Mutating an antibody Fv against a Streptomyces NUDIX hydrolase

The target is a NUDIX hydrolase from Streptomyces sp. NA04227: MPHAALGVGIIVTDEDGRILLGRHRSGVHELPGGKVENESVAAAVVRELAEETGLLAVPEDVEILAMLLDGVGGVTRVTMAARVHHHTGRPFAAEPHLVAHWSWHSPDSLPDPLFVPSGQVLTTWRPDLPIDHPPAYVYPLAHTVTA

The starting Fv, with heavy (HC) and light (LC) chains each numbered sequentially: VH: QVQLQESGPGLVKPSETLSLTCTVSGGSVGSFSYQWGWIRQPPGKGLEWIGSIMYMNWKRYNPSLKSRVTISVDTSKNQFSLKMNSMTAADTAVYYCAREAYDQSDYRGYYYNTPSDYWGQGTLVTVSS VL: QSALTQPPSVSGAPGQRVAISCTGSSANIGAHLLVHWYQQLPRTAPKLLIYGNDKRPSGVPDRFSGSQSGTSASLVITGLQPEDEADYFCQSYGGYKVPGVFGTGTKVTVL

The predicted pose of the binder on its target:
């Protein structure tokens, strides 16, 4: 049976529009996120955000933007691009052996390199962001009517 | 087991275009999992990355060569290719094709710096009148 | 591309330990971006020797080891053998839109 890894990438912004990113031990910066377990995607978003950063959100504040598909590393990877519209608390490194520091980054000065799925999620949300990443197949899920 | 083999001319005149092909066997050039790269080595000197190509025609080139380099993939022939315009004597080198791959268990650090795990034998290209 | 500096040569007698440094910057090795090492025997293609700082592909003897500290990486060969006489290259992140760049290379001579 073929299999795929299913995860979430979580966009959180502060009141100034800065994006929450953490520096992973591998040297790349990444969005909060992780694997979806026996749960809904919105529940995974809320759980992963709390587990990694300590930030609290409710599923009603989670917007699923798109499903992203790639196969880097020989395993089909599905990343659910998600945005959390409201949160409480201040971020801290709840899993410091993996991500030592969470900080807010201006869209004009994003760190390089980003974890590829994080970059893909960010450019799905804002295609104009200057992020160098391989492409993913993008399947939009949120309905947005644009003029 | 994946094998890579370079093919193309060994002699190119100055100002002409180099065209090399790498034939891949034992694996698919169209795989989402791998990047396919070209590296060169002038005689007696070090290795210089030329460029790499990945799925959906995602390409990266050495900035010093970018204006004269094109890398492409032909999935029907299971090949990828290098074209380099305006060749000079300084471009005389052994040219290698390579597969770039990594262990799936910790891939975060490999996306932008993928090790080359299989190399072709290399082909000497001499630029001479 | 020569963003990574290696000594031009090192030497050792059979059985000895040699170390090869690969010096980068705070933007690559100092940021914990991974380092790979290649062995190139005379008149042959390079071969992947160490990847991800310290991992050995199948078939590479355990006398080869890699590490990272600060802005530098190191390849160590213990129990040096005559067949280890080769050129050794490191590779790490080259910056925005530039995946792996190679180090300047080190020739290992077995005395």
């Amino acid at each position: 049976m073929p299999h795929a890894a299913l995860g979430v990438g979580i966009i959180v912004t502060d009141e100034d529009g800065r994006i929450l990113l953490g520096r992973h031990r591998s040297g790349v910066h990444e969005l909060p996120g992780g694997k979806v377990e026996n749960e809904s995607v919105a529940a995974a978003v809320v759980r992963e955000l709390a587990e990694e950063t300590g930030l609290l959100a409710v599923p009603e504040d989670v917007e699923i933007l798109a499903m992203l598909l790639d196969g880097v590393g020989g395993v089909t990877r599905v990343t659910m691009a998600a945005r959390v519209h409201h949160h409480t608390g201040r971020p801290f490194a709840a899993e410091p052996h993996l991500v030592a520091h969470w900080s807010w980054h201006s869209p004009d000065s994003l760190p390089d390199p980003l974890f590829v799925p994080s970059g893909q999620v960010l450019t799905t949300w804002r295609p104009d962001l200057p992020i160098d990443h391989p492409p993913a197949y993008v399947y939009p899920l949120a309905h947005t009517v644009t003029a | 087991q994946v094998q890579l083999q370079e093919s193309g001319p060994g002699l190119v005149k100055p100002s002409e275009t180099l065209s090399l092909t790498c034939t891949v066997s034992g694996g698919s050039v169209g795989s989402f999992s791998y990047q396919w790269g070209w590296i060169r080595q002038p005689p007696g000197k070090g290795l210089e990355w030329i460029g790499s190509i990945m799925y959906m025609n995602w390409k990266r080139y050495n900035p010093s060569l970018k204006s004269r380099v094109t890398i492409s993939v032909d999935t029907s022939k299971n090949q990828f290719s290098l074209k380099m315009n305006s060749m000079t004597a300084a471009d005389t080198a052994v040219y290698y094709c390579a597969r770039e791959a990594y262990d799936q268990s910790d891939y975060r650090g490999y996306y932008y710096n993928t090790p080359s795990d299989y190399w072709g034998q290399g082909t000497l290209v001499t630029v001479s009148s | 591309q020569s963003a990574l500096t290696q000594p031009p040569s090192v030497s050792g007698a059979p059985g000895q330990r040699v170390a090869i440094s690969c010096t980068g910057s705070s933007a690559n090795i100092g940021a914990h971006l991974l380092v790979h090492w290649y062995q190139q025997l005379p008149r042959t293609a390079p071969k992947l020797l160490i990847y991800g700082n310290d991992k050995r592909p199948s078939g590479v003897p355990d006398r080869f080891s890699g590490s990272q500290s600060g802005t530098s990486a190191s390849l160590v060969i213990t129990g040096l053998q005559p067949e280890d006489e080769a050129d050794y290259f490191c590779q790490s992140y080259g910056g925005y839109k530039v995946p792996g760049v190679f180090g300047t290379g080190t020739k290992v001579t077995v005395l």

Nothing here was tested at the bench, so all structures and effects on binding are a model's predictions.

1. With HC S33G and HC Y55F, predicted affinity stays about the same. HC Ser33, in CDR-H1, hydrogen bonds to the backbone of target Gly71, whereas glycine makes a backbone-to-backbone bond with target Gly73. In CDR-H2, removing the hydroxyl of HC Tyr55 costs its bond to the target Pro135 backbone, and the ring moves from target Val72 and Pro135 to Asp70 and Tyr137. This looks like an even trade, and the starting Fv remains the working design.

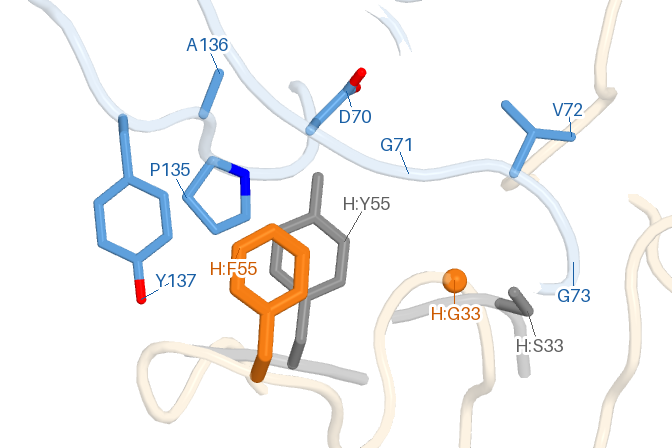
HC Y55F and S33G near target Asp70 to Gly73 and Pro135 to Tyr137, with old side chains gray, new ones orange and target residues blue. Each close-up shows one of several predicted models, with close polar atoms joined by dashes; the text goes by what most predictions agree on, which may be fewer bonds.

2. HC S33N and HC Y107F leave computed binding essentially level. Asparagine gives up the serine's hydrogen bond and only brushes target Gly71 and Gly74 to Thr76. In CDR-H3, HC Tyr107 rests against target Arg77 and Phe115, and phenylalanine keeps just the Phe115 contact. Neither hydroxyl seems essential, but neither mutation is kept.

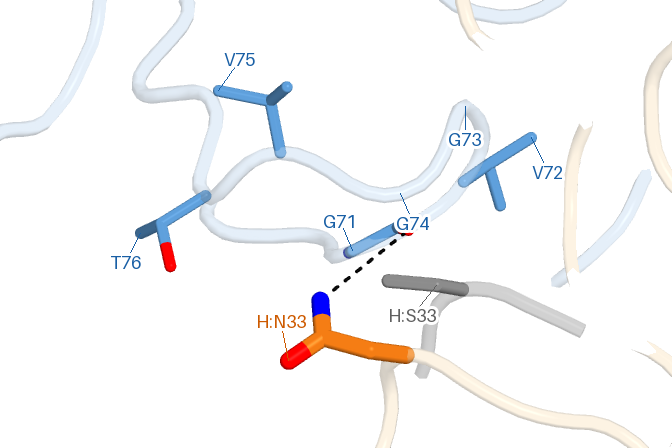
HC S33N beside target Gly71 to Thr76.

3. HC M54K with HC W58I makes predicted affinity fall sharply. Both sit in CDR-H2, where HC Met54 touches target Pro134, while HC Trp58 covers target His133, Pro134 and Pro135 and hydrogen bonds to the His133 backbone. The mutant cannot be placed reliably, so its contacts are unknown. Proline rings pair well with a broad aromatic face, which isoleucine lacks, and lysine brings charge to a nonpolar contact. Either could be responsible, and both are dropped.

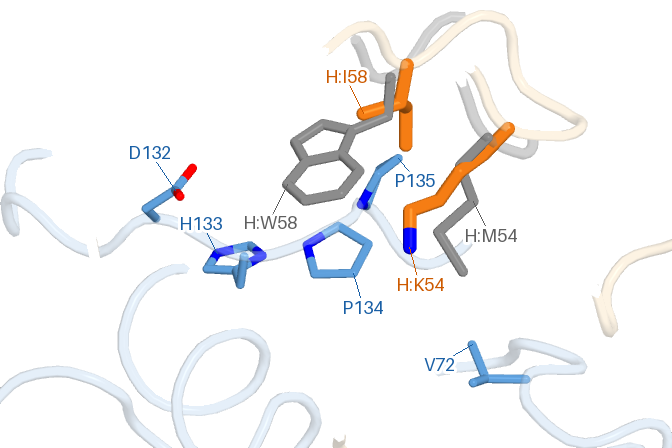
HC W58I and M54K laid onto the earlier pose, with target Val72 and Asp132 to Pro135.

4. For HC F32V and LC Y93S, the predicted effect is negative. HC Phe32, in CDR-H1, lies against target Asp70, Gly71 and Tyr137, and the shorter valine no longer reaches Tyr137. LC Tyr93, in CDR-L3, hydrogen bonds to target Asp112 and leans on Pro113, but serine holds no lasting contact. A new salt bridge from LC Lys97 to target Asp112 apparently cannot cover the combined loss, and the pair is set aside.

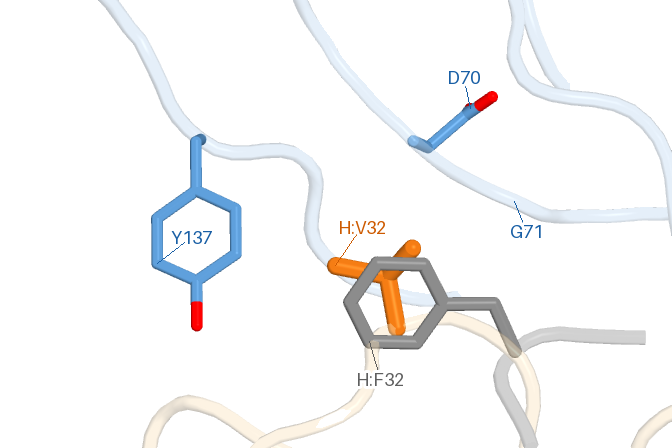
HC F32V with target Asp70, Gly71 and Tyr137.

5. Computed binding goes down steeply with HC M54K and LC Y93F. The lysine swaps methionine's contact with target Pro134 for a salt bridge to target Asp70. LC Phe93 loses hold of both target Asp112 and Pro113, and HC Tyr102 comes off target Gly73. The new ion pair clearly does not rescue this mutant, which is discarded. Two large losses now share HC Lys54, making it a suspect, although it is never tested alone.

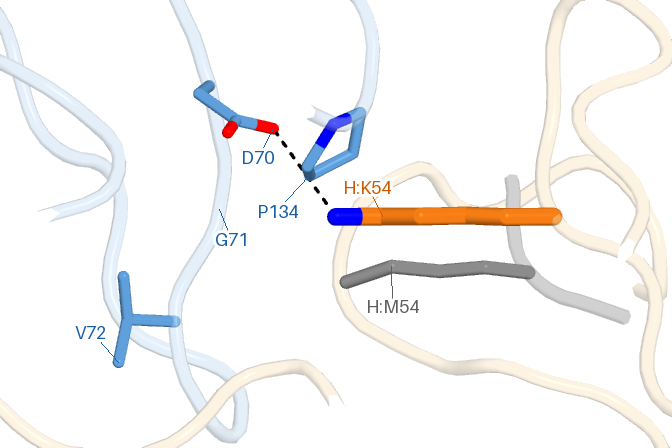
HC M54K among target Asp70, Gly71, Val72 and Pro134.

6. HC Y55D plus HC R60G has a strongly negative predicted effect. No dependable pose emerges, so only the old contacts offer clues. Aspartate removes the ring that lies on target Val72 and Pro135 and puts an acid in the neighbourhood of target Asp70. Glycine deletes the CDR-H2 salt bridge from HC Arg60 to target Asp132. Both could plausibly hurt, and the working design is unchanged.

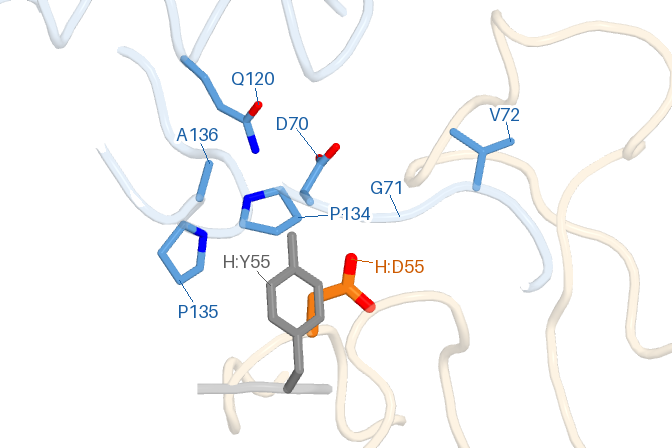
HC Y55D with target Asp70 to Val72, Gln120 and Pro134 to Ala136.

7. Under HC Y55F and HC W58Q, predicted affinity falls a long way. Again the mutant has no trustworthy pose. Since HC Phe55 is tolerated in mutant 1, the likelier cause is losing HC Trp58. Glutamine can donate a hydrogen bond, but it cannot spread over target His133 to Pro135 as an indole does. Neither mutation goes forward.

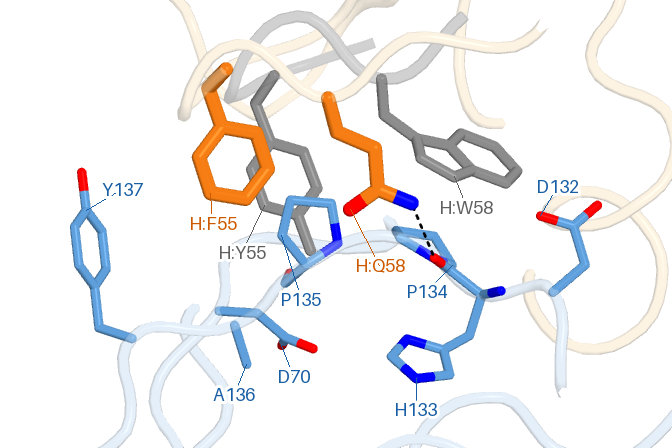
HC Y55F and W58Q with target Asp70 and Asp132 to Tyr137.

8. HC Y107P and LC L33T have a roughly neutral predicted effect. Proline only grazes target Arg77 and Phe115, where the tyrosine made firm contact. In CDR-L1, threonine gives up the leucine's contacts with target Gly27 and Pro113. Both original side chains stay in the working design, though they seem to contribute little despite touching the target.

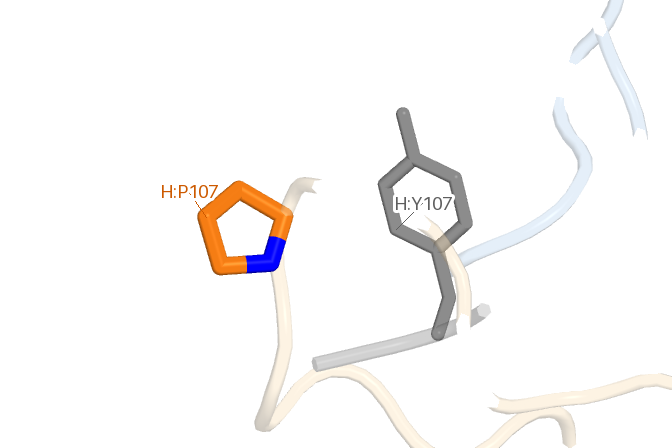
HC Y107P, with the old binder laid onto the new pose and no target residue close enough to draw.

9. Predicted affinity falls with HC R60H and LC Y96V. Histidine still touches and hydrogen bonds to target Asp132, but it is mostly uncharged and the arginine's salt bridge is gone. In CDR-L3, LC Tyr96 lies against target Asp112 and Asp132, while valine scarcely reaches Asp132. Both mutations loosen the hold on the same aspartate, which may explain the drop despite a new contact between LC His32 and target Ser26. They are not kept.

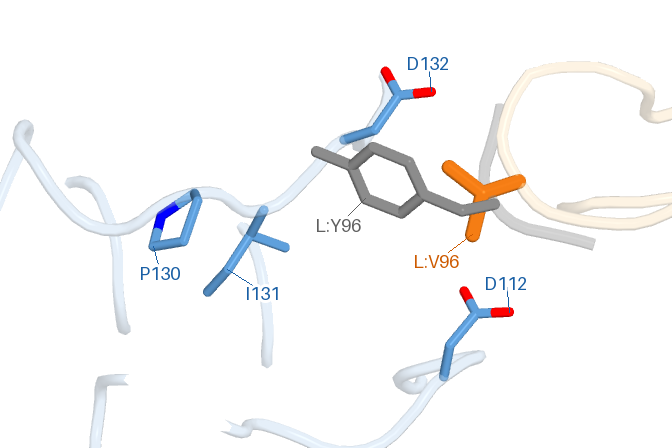
LC Y96V with target Asp112 and Pro130 to Asp132.

10. LC Y93G together with LC Y96W barely moves computed binding. Glycine loses the tyrosine's contacts with target Asp112 and Pro113, while tryptophan leaves the two aspartates and settles on Pro113. The pose shifts, taking HC Arg108 off target His24 and Phe115 and HC Tyr112 off target Pro113. The new ring may stand in for the deleted one, so LC Tyr93 is not indispensable in every setting. The working design stays.

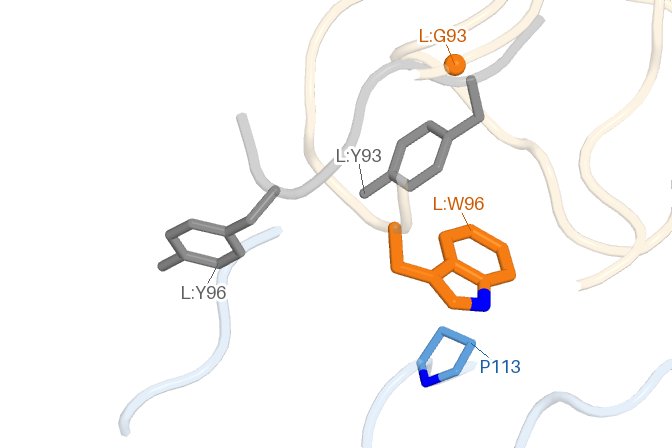
LC Y96W and Y93G near target Pro113, with the old binder laid onto the new pose.

11. With HC M56R and HC Q104R, predicted affinity holds about steady. HC Met56, in CDR-H2, sits on target Pro135 and Tyr137, but arginine finds no stable partner, and HC Tyr55 loses its bond to the Pro135 backbone. In CDR-H3, HC Arg104 keeps the glutamine's contact with target Gly74 and adds packing and a hydrogen bond at the Gly73 backbone. Gain and loss may cancel, and neither mutation is adopted.

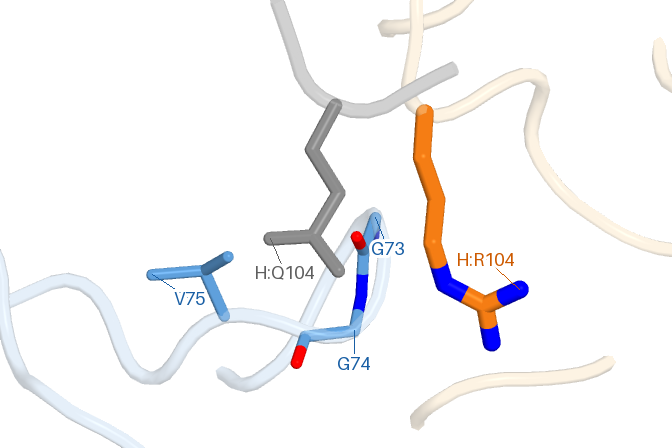
HC Q104R beside target Gly73, Gly74 and Val75.

12. LC G95R and LC Y96L bring no real change in computed binding. The CDR-L3 glycine hardly meets target Asp112, whereas arginine forms a salt bridge with it and bonds to its backbone. Leucine retains only the tyrosine's contact with target Asp132. Meanwhile HC Arg108 loses its salt bridge to target Glu30 and its contacts with His24 and Phe115, as HC Tyr107 moves onto target His24 and Val28. One ion pair seems to be traded for another, and the pair is left out.

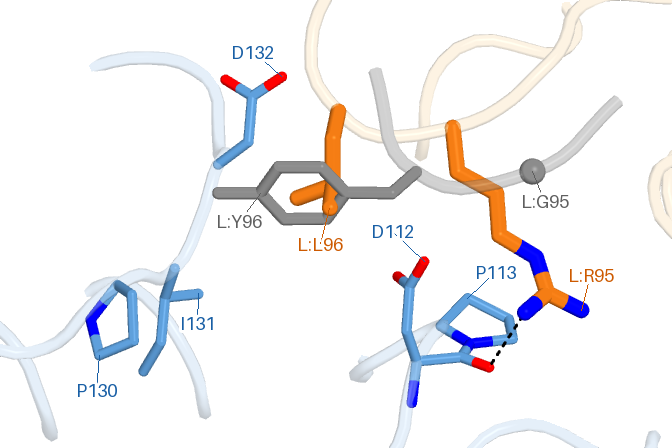
LC Y96L and G95R with target Asp112, Pro113 and Pro130 to Asp132.

13. HC F32S and HC S33A make predicted affinity rise. HC Ser32 gives up the phenylalanine's packing, but hydrogen bonds to the target Gly71 backbone and pairs its own backbone with those of target Gly73 and Gly74. HC Ala33 loses the old Gly71 bond and only skims the loop. HC Tyr55 also leaves target Pro135 to bond with the backbones of target Gly71 and Val72. A glycine-rich loop exposes its main chain, so it probably suits a small polar partner that can come close. Valine at HC 32 is also smaller but makes none of these bonds. The two mutations are not separated, and both enter the working design.

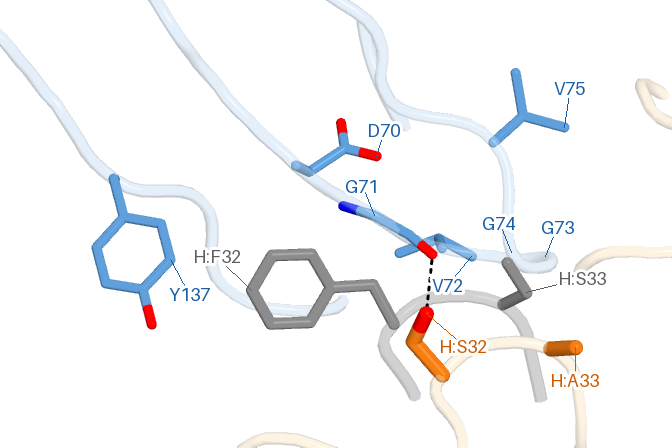
HC F32S and S33A with target Asp70 to Val75 and Tyr137.

14. Computed binding goes up with HC D103Y and HC G109I, both in CDR-H3. Glycine at HC 109 only just reaches target Ser26, while isoleucine lies against target Gly73 and Val75, a good match for a branched hydrophobe. HC 103 has no lasting target contact as either residue, so any effect it has is probably indirect. HC Tyr110 gains target Ser26 and LC Tyr96 settles on target Asp112 and Asp132, though HC Met54 and Tyr55 lose interactions with target Val72 and HC Tyr107 leaves target Arg77. The isoleucine is the more visible explanation, but the gain belongs to the pair, and both are carried forward.

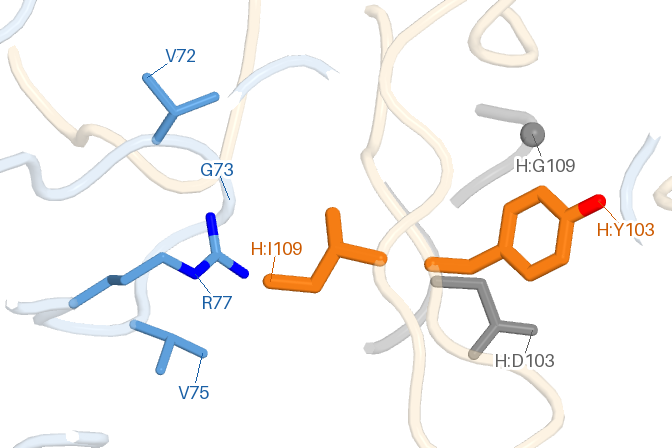
HC G109I and D103Y near target Val72, Gly73, Val75 and Arg77, with the old binder laid onto the new pose.

15. The predicted effect of HC S105I and LC G95S is negative. Isoleucine replaces a CDR-H3 serine that has no steady partner and merely brushes target His24 and Arg25. LC Ser95 is as marginal on target Asp112 as the glycine is. HC Asp106 gains a bond to target His24, but HC Arg60 loses its salt bridge to target Asp132 and LC Lys97 lets go of the same residue. That loss may be the cause, echoing mutant 9, and the mutations are dropped.

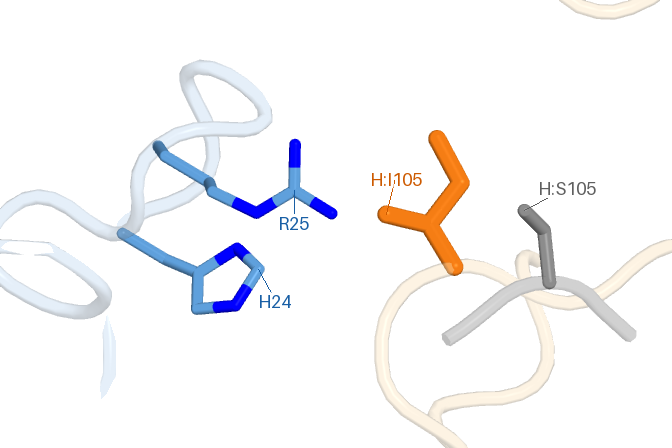
HC S105I near target His24 and Arg25.

16. HC M56R and HC R108K send computed binding down. Arginine keeps the methionine's contacts with target Pro135 and Tyr137 but loses Ala136. In CDR-H3, lysine preserves the arginine's salt bridge to target Glu30 and its packing on His24 and Phe115, even adding Val28. Such small differences do not really explain the decline, and the working design stands.

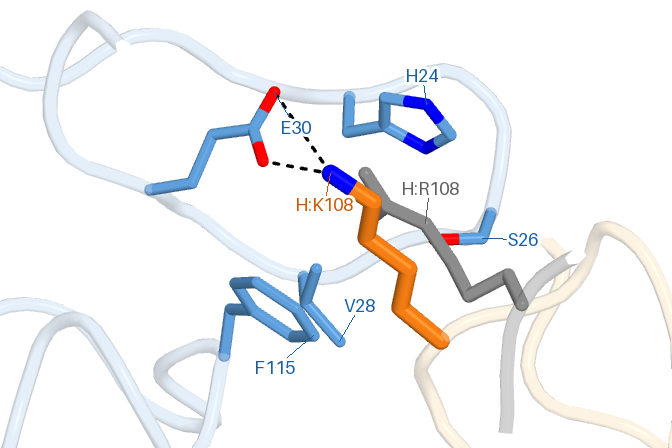
HC R108K with target His24, Ser26, Val28, Glu30 and Phe115, the old binder laid onto the new pose.

17. With HC R108K and LC Y96R, predicted affinity falls. Lysine again keeps the arginine's partners. LC Tyr96 now bonds to the target Asp112 backbone and lies across Asp112, Pro130 and Asp132, whereas arginine hardly touches Asp112 despite its complementary charge. That lost surface could account for the result. So could HC Lys108, which appears in two losing mutants and lacks the flat guanidinium that suits aromatic neighbours. Neither is kept.

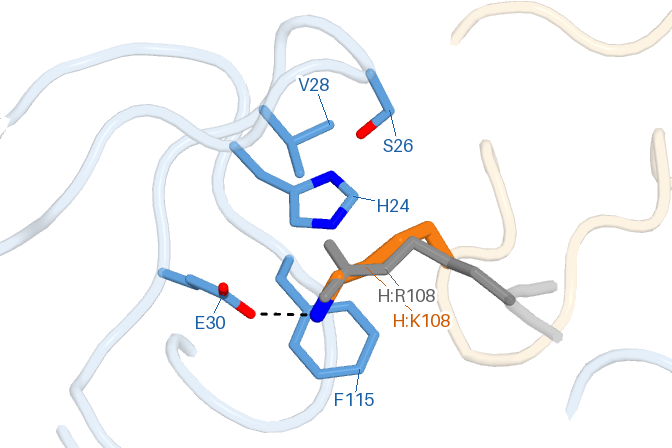
HC R108K with target His24, Ser26, Val28, Glu30 and Phe115.

The best design is mutant 14, which carries HC F32S, S33A, D103Y and G109I. Its predicted binding is far better than the start's, and its interface is modelled with confidence: VH: QVQLQESGPGLVKPSETLSLTCTVSGGSVGSSAYQWGWIRQPPGKGLEWIGSIMYMNWKRYNPSLKSRVTISVDTSKNQFSLKMNSMTAADTAVYYCAREAYYQSDYRIYYYNTPSDYWGQGTLVTVSS VL: QSALTQPPSVSGAPGQRVAISCTGSSANIGAHLLVHWYQQLPRTAPKLLIYGNDKRPSGVPDRFSGSQSGTSASLVITGLQPEDEADYFCQSYGGYKVPGVFGTGTKVTVL

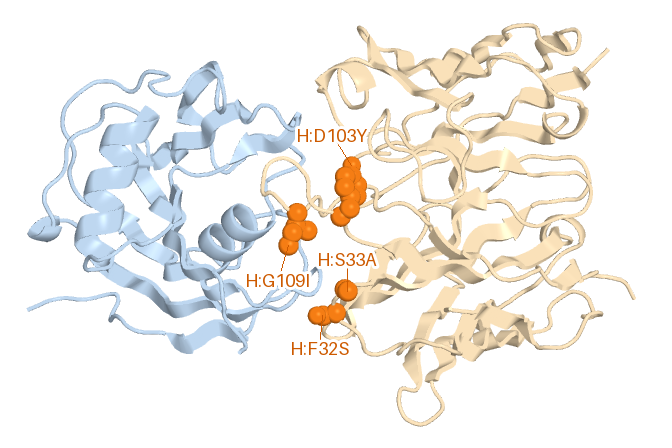
The whole final complex, with the target pale blue, the binder pale orange and side chains that differ from the start as orange spheres.

So what does this target want? On its Gly71 to Val75 loop, the predictions favor small residues at HC 32 and 33, with serine at 32 bonding to the backbone, an aromatic at HC 55, and a hydrophobe at HC 109, seen only alongside HC Tyr103. On target His133 to Tyr137 they favor the broad ring of HC Trp58, with methionines at HC 54 and 56. Target Asp132 and Glu30 are best served by arginines at HC 60 and 108, and the patch around target Asp112 and Pro113 by tyrosines at LC 93 and 96, though these show some latitude. HC Tyr111 and Tyr112 cover much of target Pro113 to Pro117 but are never mutated, so their importance rests on contacts alone.

The predictions argue against replacing HC Trp58, putting lysine at HC 54 or 108, putting an acid at HC 55, or weakening the hold on target Asp132, bearing in mind that each was tested with a second mutation. Simply adding positive charge near the target's aspartates brings no predicted gain in any mutant that tries it.